Nanobody replacements at the surface of Silvimonas Blc

A tryptophan in a loop, flanked by phenylalanine and proline, was the most distinctive residue of this site on the Silvimonas outer membrane lipoprotein Blc. All structures and binding outcomes here were computed, and none was measured.

Target sequence: MRCIRYVCWLMLLAPGAFADPVQSVPLLEVDRYLGTWYEIGHLPMFFQRNCVSDTTAQYSKNADGTIAVTNTCRHEDRQLDTAHGTASVMPNSGNARLKVQFFWPFNGDYWVIGLAPDYHWALVGSPNNKYLWLLSRSPTLAQTDVDTALQIARRQGYDLDKFIYTPHSDR

Starting nanobody (VHH): QVQLQESGGGLVQPGGSLRLSCAASGTTIEDYVLGWYRQAPGKERELVASIMDDGDTNYAESVEGRFTISRDNVKNTLYLQMNSLKPEDTAMYYCRDFDYDSWGQGTQVTVSS

The predicted pose of the binder on its target:
Amino acid sequence: MRCIRYVCWLMLLAPGAFADPVQSVPLLEVDRYLGTWYEIGHLPMFFQRNCVSDTTAQYSKNADGTIAVTNTCRHEDRQLDTAHGTASVMPNSGNARLKVQFFWPFNGDYWVIGLAPDYHWALVGSPNNKYLWLLSRSPTLAQTDVDTALQIARRQGYDLDKFIYTPHSDR
Amino acid sequence: QVQLQESGGGLVQPGGSLRLSCAASGTTIEDYVLGWYRQAPGKERELVASIMDDGDTNYAESVEGRFTISRDNVKNTLYLQMNSLKPEDTAMYYCRDFDYDSWGQGTQVTVSS
């Protein structure tokens, strides 16, 4: 009577093997989302290969209704690097799915997949699970909020083994 | 980590076509951001086509409508289909992986009458 052990173990593992699909929040109030965001951490991104600290994003509304994007980080030589882009809200997404266009030819999907009720943190990911950013209104974020955000990412299939925390110099 | 090797270059008459291949090894390139660059003699290397992680493609104005970038995930290979070739397209062509900043060795394309 040894066949029962293997059957029970296989049955317990099968339903939990798959991640949920990437899903944006149902509604993003764009005016509340504007302003400065500090990056708490991210998955590897080639634009950020040389970024070592002080990564921020600034969002403002353009006259044509698109969103101006200004991303800043500090390099190892202590110089600040700044990139400009434009974000457009995808139709019928509750404003929570955006396409961001940087310097030609680069663009990317920007889906808000987690958001604090008071907008003090946001979790942004690409629908292919490749890119992920945890953003905060402050250069620090309470560990309970970090854990909450990263659990959303884990449930949606992001590989957090490569997650990189971003130092900030309090400026 | 990824190794890139270009092939498919050669001599072609104006109006002709070539397909360049960039075979990747060491890892899959399925969701990589990839591009084709070219460098003509005495000029800086320029990006002519890119394919994003989600499959979105972009082209330099000088090649748009004539060149097509594509990715074959089964063969782990990036392609550049070049149609309606002009003498101005004469250059060394390189593939690039943006994720790890890897480059191939290049393949020469020569368009002459």

Numbering is sequential along each chain and follows no antibody scheme. In the starting model, binder L47, A60 and N58 lay against target W104 and P105, while binder V33, M52 and F98 covered target F46 and F106. Binder aspartates faced target K99, N128 and K130. Each trial was built on the best design so far, called the reference, and compared with it.

Trial 1. D31W/D56S replaced two binder aspartates: D31 in CDR1 rested on target K130 with a backbone hydrogen bond, and D56 in CDR2 formed a salt bridge with target K99. When the pair was introduced, predicted binding declined sharply, and the start remained the reference. The variant could not be placed reliably. The indole's bulk or the short serine may have been unsuitable.

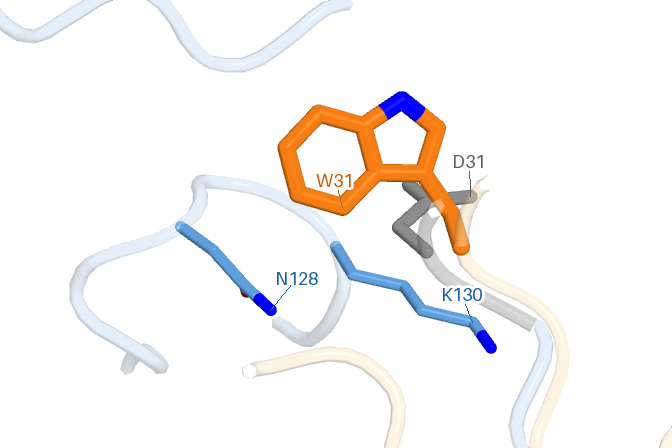
D31W is shown with the old side chain in gray, the new one in orange, and target N128 and K130 in blue. Only one of the repeated predictions is pictured each time, with dashes for its possible hydrogen bonds; only those that persist from model to model count as bonds in the text.

Trial 2. Y59F/D101V removed the hydroxyl from CDR2 residue Y59, which grazed target W104, and the charge from CDR3 residue D101, which grazed target R49. Evaluation suggested far poorer binding, and the pair was dropped. No dependable pose emerged, and such slight contacts did not explain so large a loss.

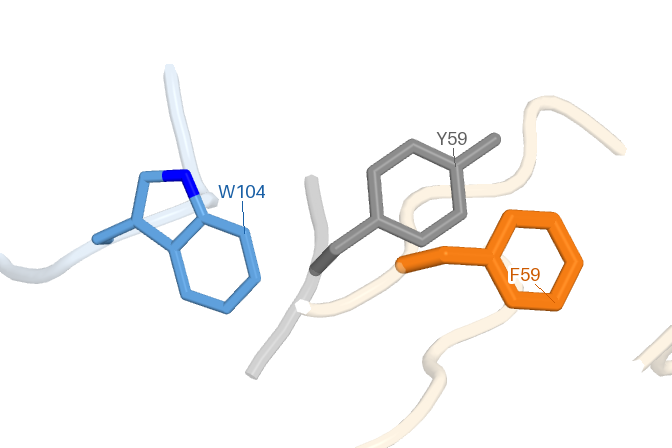
Y59F is shown beside target W104.

Trial 3. D31M/D56Q put flexible, neutral side chains where the binder's aspartates had met target K130 and K99. The pair was expected to leave binding about as it was, and was not kept. M31 retained the backbone hydrogen bond to K130 and lay against both it and target N128, while Q56 only brushed target K99 and N107. Either the lost salt bridge mattered little or the new packing made up for it.

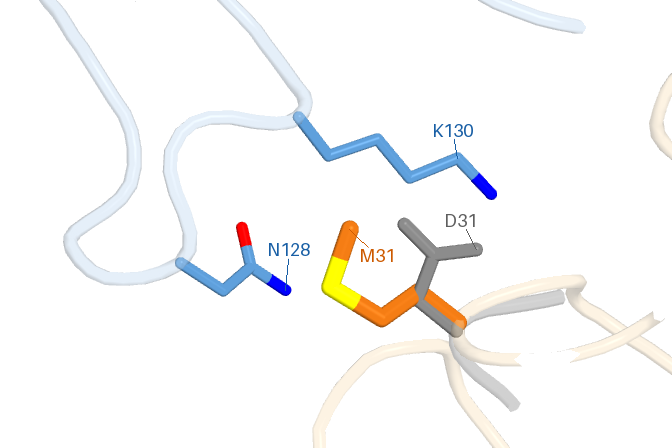
D31M appears with target N128 and K130.

Trial 4. D54H/Y59Q altered CDR2, where D54 formed a salt bridge with target K99 but also sat near the negative charge of target D109, and Y59 skimmed target W104. According to the model, the pair probably raised affinity, and it became the reference. H54 packed against target N107 and hydrogen-bonded to it, while Q59 stayed marginal. Trading charge repulsion for a polar contact was the likeliest reason, though neither replacement was tested alone.

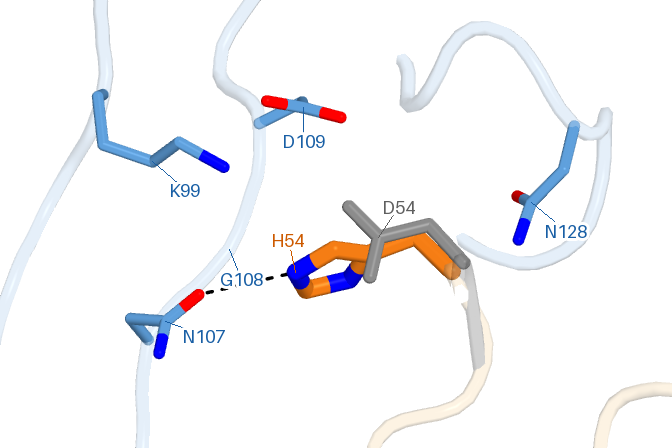
D54H is shown among target K99, N107, D109 and N128.

Trial 5. Q59Y/F98W restored the tyrosine near target W104 and enlarged CDR3 residue F98, which lay against target F46 and F106 and made a backbone hydrogen bond to target R49. Once both were introduced, the modelled interaction persisted essentially unaltered, so the reference stood. W98 kept the same contacts and Y59 remained peripheral. The aromatic patch apparently had room for a larger ring.

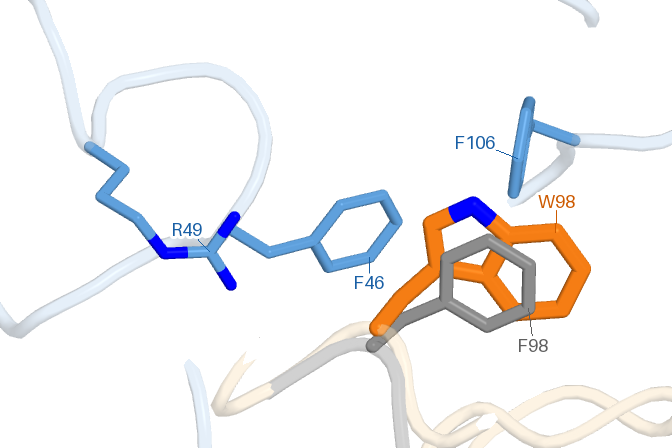
F98W appears with target F46, R49 and F106.

Trial 6. Y32W/D53G enlarged a CDR1 residue in light contact with target K130 and removed the side chain of CDR2 residue D53, which hydrogen-bonded to target N128 and nestled against K130 and Y131. When these entered the reference, computed binding fell steeply, and neither was kept. No trustworthy pose was found. Glycine may have cost those contacts and loosened the loop, though the tryptophan could also have interfered.

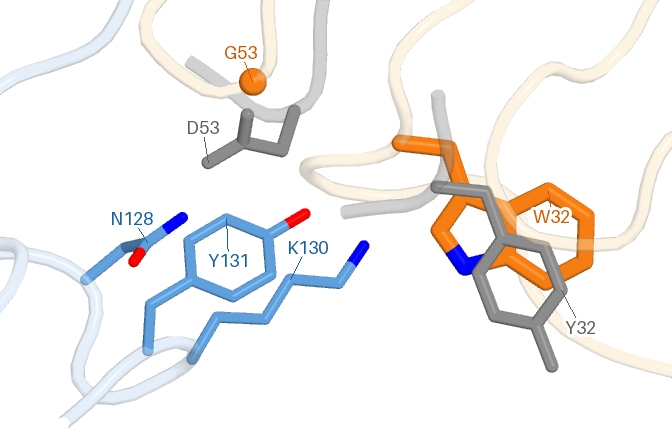
D53G and Y32W are shown with target N128, K130 and Y131.

Trial 7. D31W/V33L added bulk to CDR1, where D31 met target K130 and V33 sat on target F46 and F106. The calculation suggested much poorer binding, and the variant was discarded. Its position on the target was uncertain. Sharing D31W with trial 1 cast suspicion on the tryptophan, but leucine might also have crowded the phenylalanines.

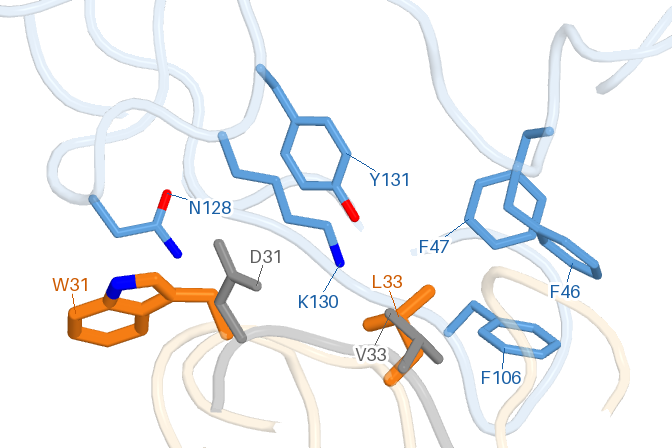
V33L and D31W appear with target residues including F46, F106 and K130.

Trial 8. Y32F/Y100P replaced two binder tyrosines on the rim, Y32 just reaching target K130 and Y100, in CDR3, just reaching target R49 and K162. The pair was expected to weaken binding greatly and was set aside. The model offered no reliable arrangement. Proline may have distorted the neighbouring backbone of binder F98 and D99, which hydrogen-bonded to R49, though an effect of Y32F could not be excluded.

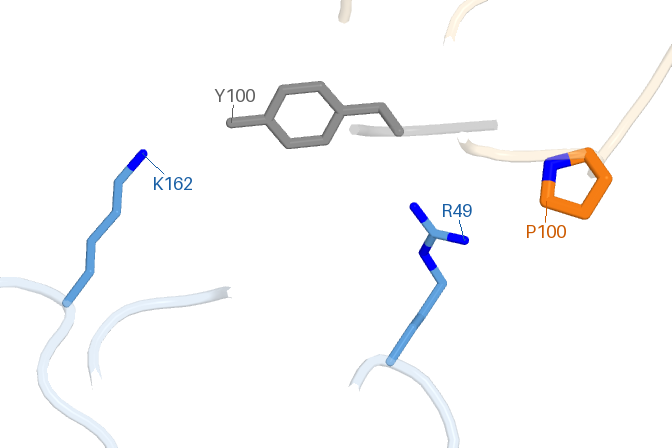
Y100P is laid onto the earlier design's pose, beside target R49 and K162.

Trial 9. D31N/Y100M neutralized the aspartate resting on target K130 and replaced the tyrosine bordering target R49 and K162. By the model's estimate, affinity probably did not change, and the reference was retained. N31 kept the backbone hydrogen bond to K130 without the packing, and M100 lightly touched R49. Neither the charge at binder position 31 nor the ring at 100 seemed essential.

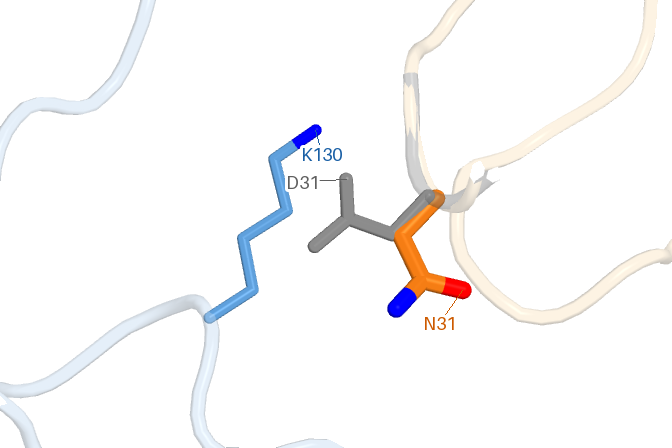
D31N is shown beside target K130.

Trial 10. H54Y/D99Q replaced the histidine bonded to target N107 and CDR3 residue D99, which made a salt bridge with target K130 and a backbone hydrogen bond to target R49. With both in place, the predicted interaction weakened severely, and they were dropped. No pose was secure enough to interpret. Loss of the salt bridge, a poor fit of tyrosine against N107, or both could have been responsible.

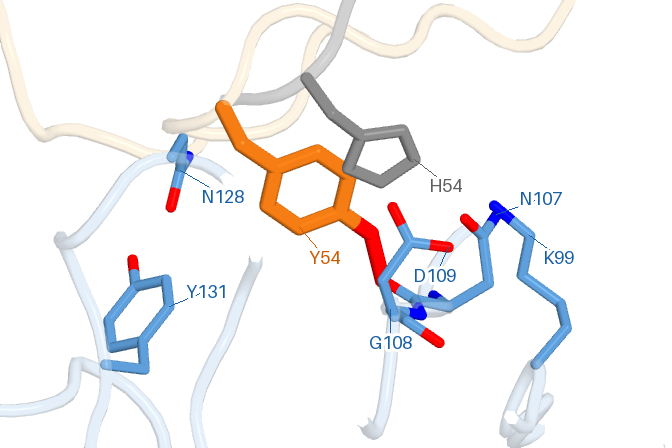
H54Y appears among target K99, N107, D109, N128 and Y131.

Trial 11. D53I/D56Q put a branched hydrocarbon where binder D53 met target N128, K130 and Y131, and an amide at D56, which in this reference only grazed target K99 and N107. When they were introduced, modelled binding dropped sharply, leaving the reference unchanged. The complex was poorly defined. Since D56Q had been tolerated in trial 3, the likelier cause was isoleucine, whose side chain cannot hydrogen-bond to N128.

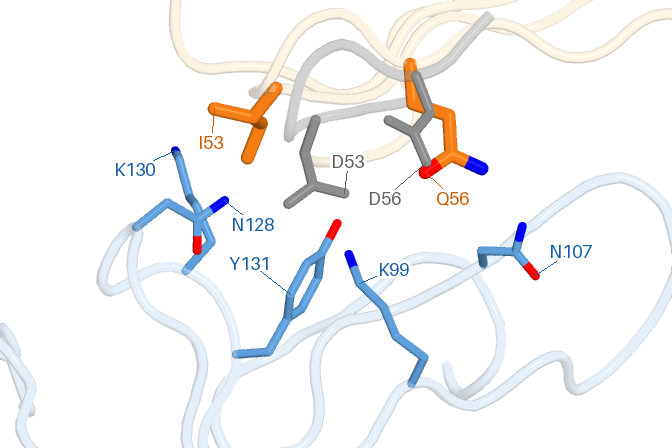
D53I and D56Q are shown with target K99, N107, N128, K130 and Y131.

Trial 12. D53A/D101S shortened two binder aspartates, one bonded to target N128 and the other at the edge of target R49. Assessment pointed to far poorer predicted binding, and neither was carried forward. The binder found no convincing placement. Alanine lacks the aspartate's hydrogen-bonding group, but D101 had also been replaced in trial 2, so either position could have mattered.

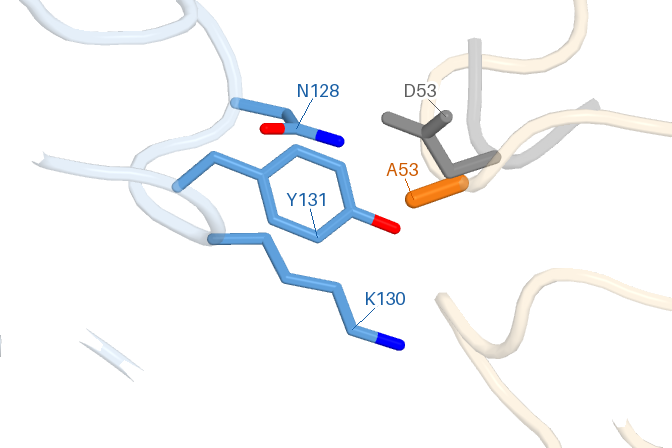
D53A appears with target N128, K130 and Y131.

Trial 13. S50D/D101L added a charge at CDR2 residue S50, which sat against target P105, and removed one near target R49. The pair was expected to weaken binding drastically and was rejected. Its contacts could not be assigned with confidence. Burying a carboxylate against proline would probably be costly, and the loss of binder D101 again offered a second explanation.

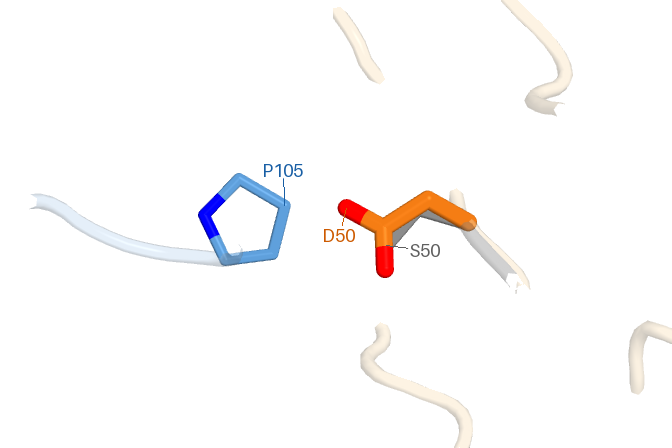
S50D is laid onto the earlier design's pose, next to target P105.

Trial 14. D53L/F98E put a hydrophobic residue in place of the aspartate bonded to target N128, and an acid in place of the ring on target F46 and F106. Per the model, this probably lowered affinity a great deal, and the reference stood. No credible pose resulted. Both replacements plausibly mismatched their surroundings, with leucine facing a polar partner and glutamate facing nonpolar rings.

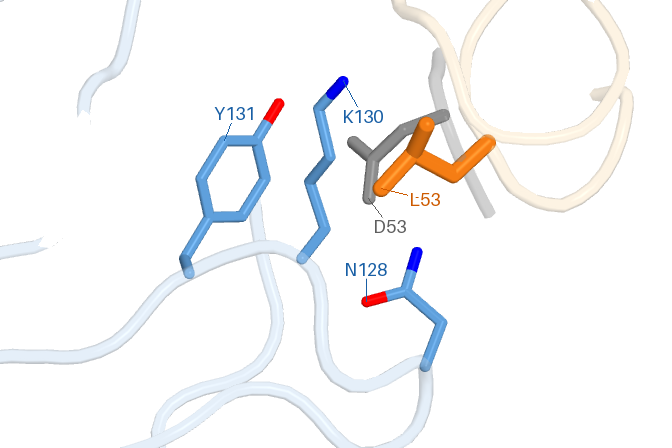
D53L is shown with target N128, K130 and Y131.

Trial 15. D56S/F98L shortened the aspartate bordering target K99 and N107 and exchanged the ring on target F46 and F106 for an aliphatic chain. Once they were introduced, the computed interaction weakened greatly, and both were dropped. S56 hydrogen-bonded to N107 and L98 kept the phenylalanine's partners, but binder D31 no longer packed against target K130. These changes hardly explained the size of the loss, though leucine may have covered the aromatic patch less fully.

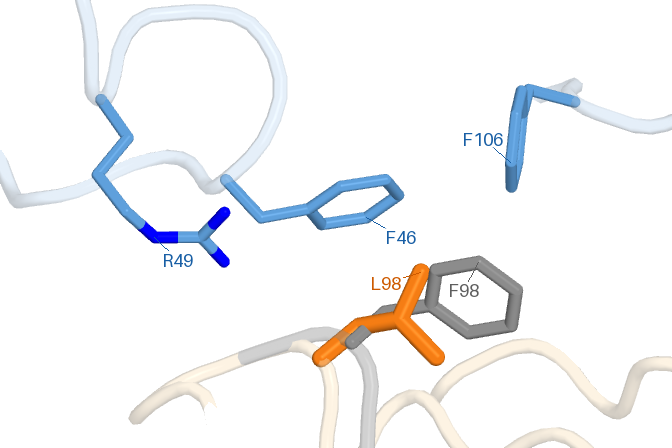
F98L appears with target F46, R49 and F106.

Trial 16. D53P/D56E placed proline at the position contacting target N128, K130 and Y131, and lengthened the acid near target K99 and N107. When the reference took these replacements, predicted binding declined steeply, so they were not retained. The binding geometry was unresolved. Proline would remove the side-chain hydrogen bond and might bend CDR2, while the glutamate's share remained unknown.

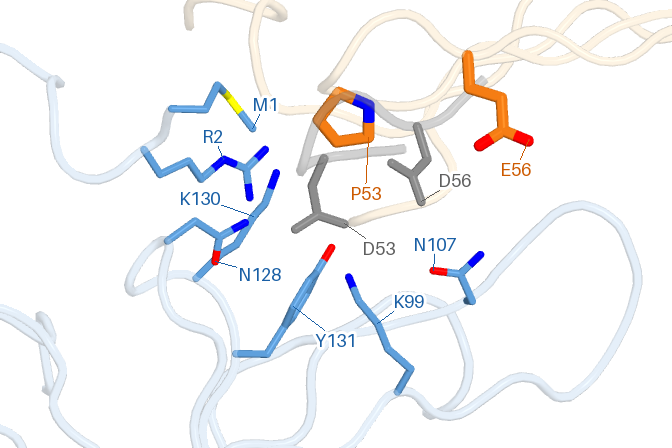
D53P and D56E are shown with target residues including K99, N107, N128 and K130.

Trial 17. N58K/Y100T replaced CDR2 residue N58, which lay on target W104 and P105 and hydrogen-bonded to the P105 backbone, and the tyrosine skirting target R49 and K162. The calculation suggested better binding, and this variant became the reference. K58 lost the hydrogen bond but kept the packing, T100 grazed R49, and binder D56 gained a hydrogen bond to target N107. Lysine's long chain and positive charge may have suited the tryptophan ring, but the two replacements were not separated.

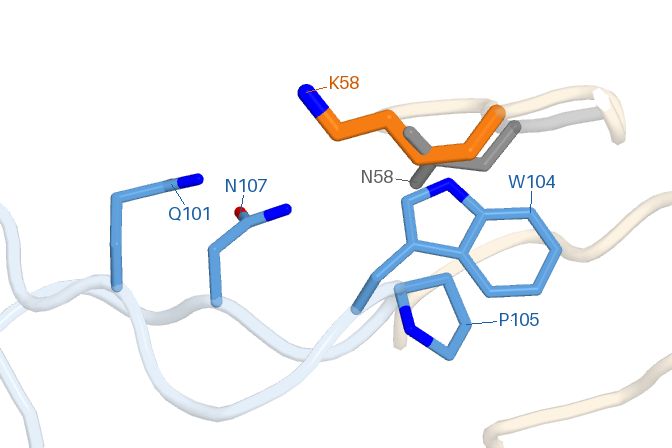
N58K appears with target Q101, W104, P105 and N107.

Trial 18. H54D/D56S replaced two CDR2 residues that both hydrogen-bonded to target N107. The pair was expected to weaken binding severely and was not kept. D54 again sat near target D109, S56 scarcely reached N107, and binder K58 lost its packing on target W104. Renewed repulsion and the loss of both bonds probably loosened CDR2's hold.

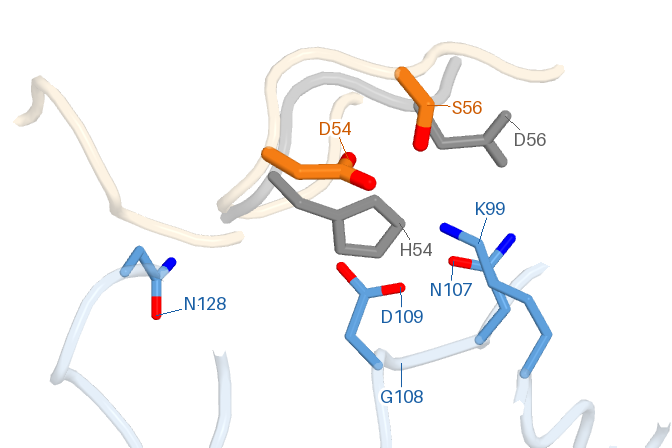
H54D and D56S are shown among target K99, N107, D109 and N128.

The best design overall came from trial 17 and carried D54H/N58K/Y59Q/Y100T. It was predicted to bind better than the start, with moderate confidence in the modelled interface.

Final sequence: QVQLQESGGGLVQPGGSLRLSCAASGTTIEDYVLGWYRQAPGKERELVASIMDHGDTKQAESVEGRFTISRDNVKNTLYLQMNSLKPEDTAMYYCRDFDTDSWGQGTQVTVSS

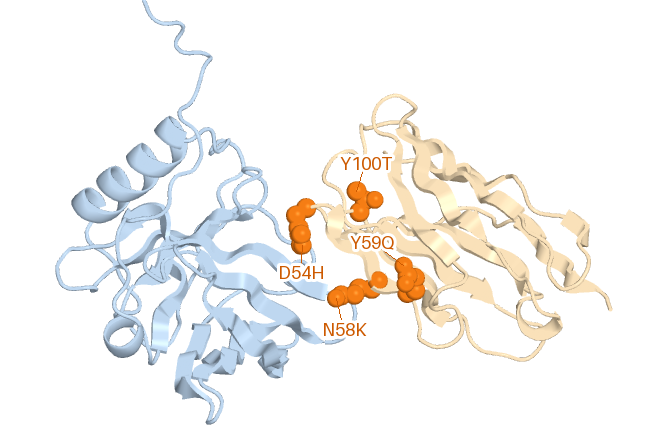
The whole final complex is shown with the target in pale blue, the binder in pale orange, and side chains that differ from the start as orange spheres.

Taken together, the predictions favored a binder that covered two nonpolar patches and satisfied the polar residues beside them. Target F46 and F106 were best served by binder V33, M52 and an aromatic residue at 98, either phenylalanine or tryptophan. Target W104 and P105 were covered by framework L47 and A60, a small neutral S50, and lysine at 58. On the polar side, the predictions favored binder D53 against target N128, K130 and Y131, binder D99 paired with K130, and binder H54 and D56 bonded to target N107. Binder positions 31, 59 and 100 accepted some variety.

The predictions argued most consistently against giving up binder D53 for glycine or a nonpolar residue. They also disfavored acids at binder positions 50, 54 and 98, tryptophan at 31, serine at 56, leucine at 98, proline at 100, and replacement of Y32 or D101 despite their slight contacts. Because every replacement came in a pair, each of these preferences remained an inference.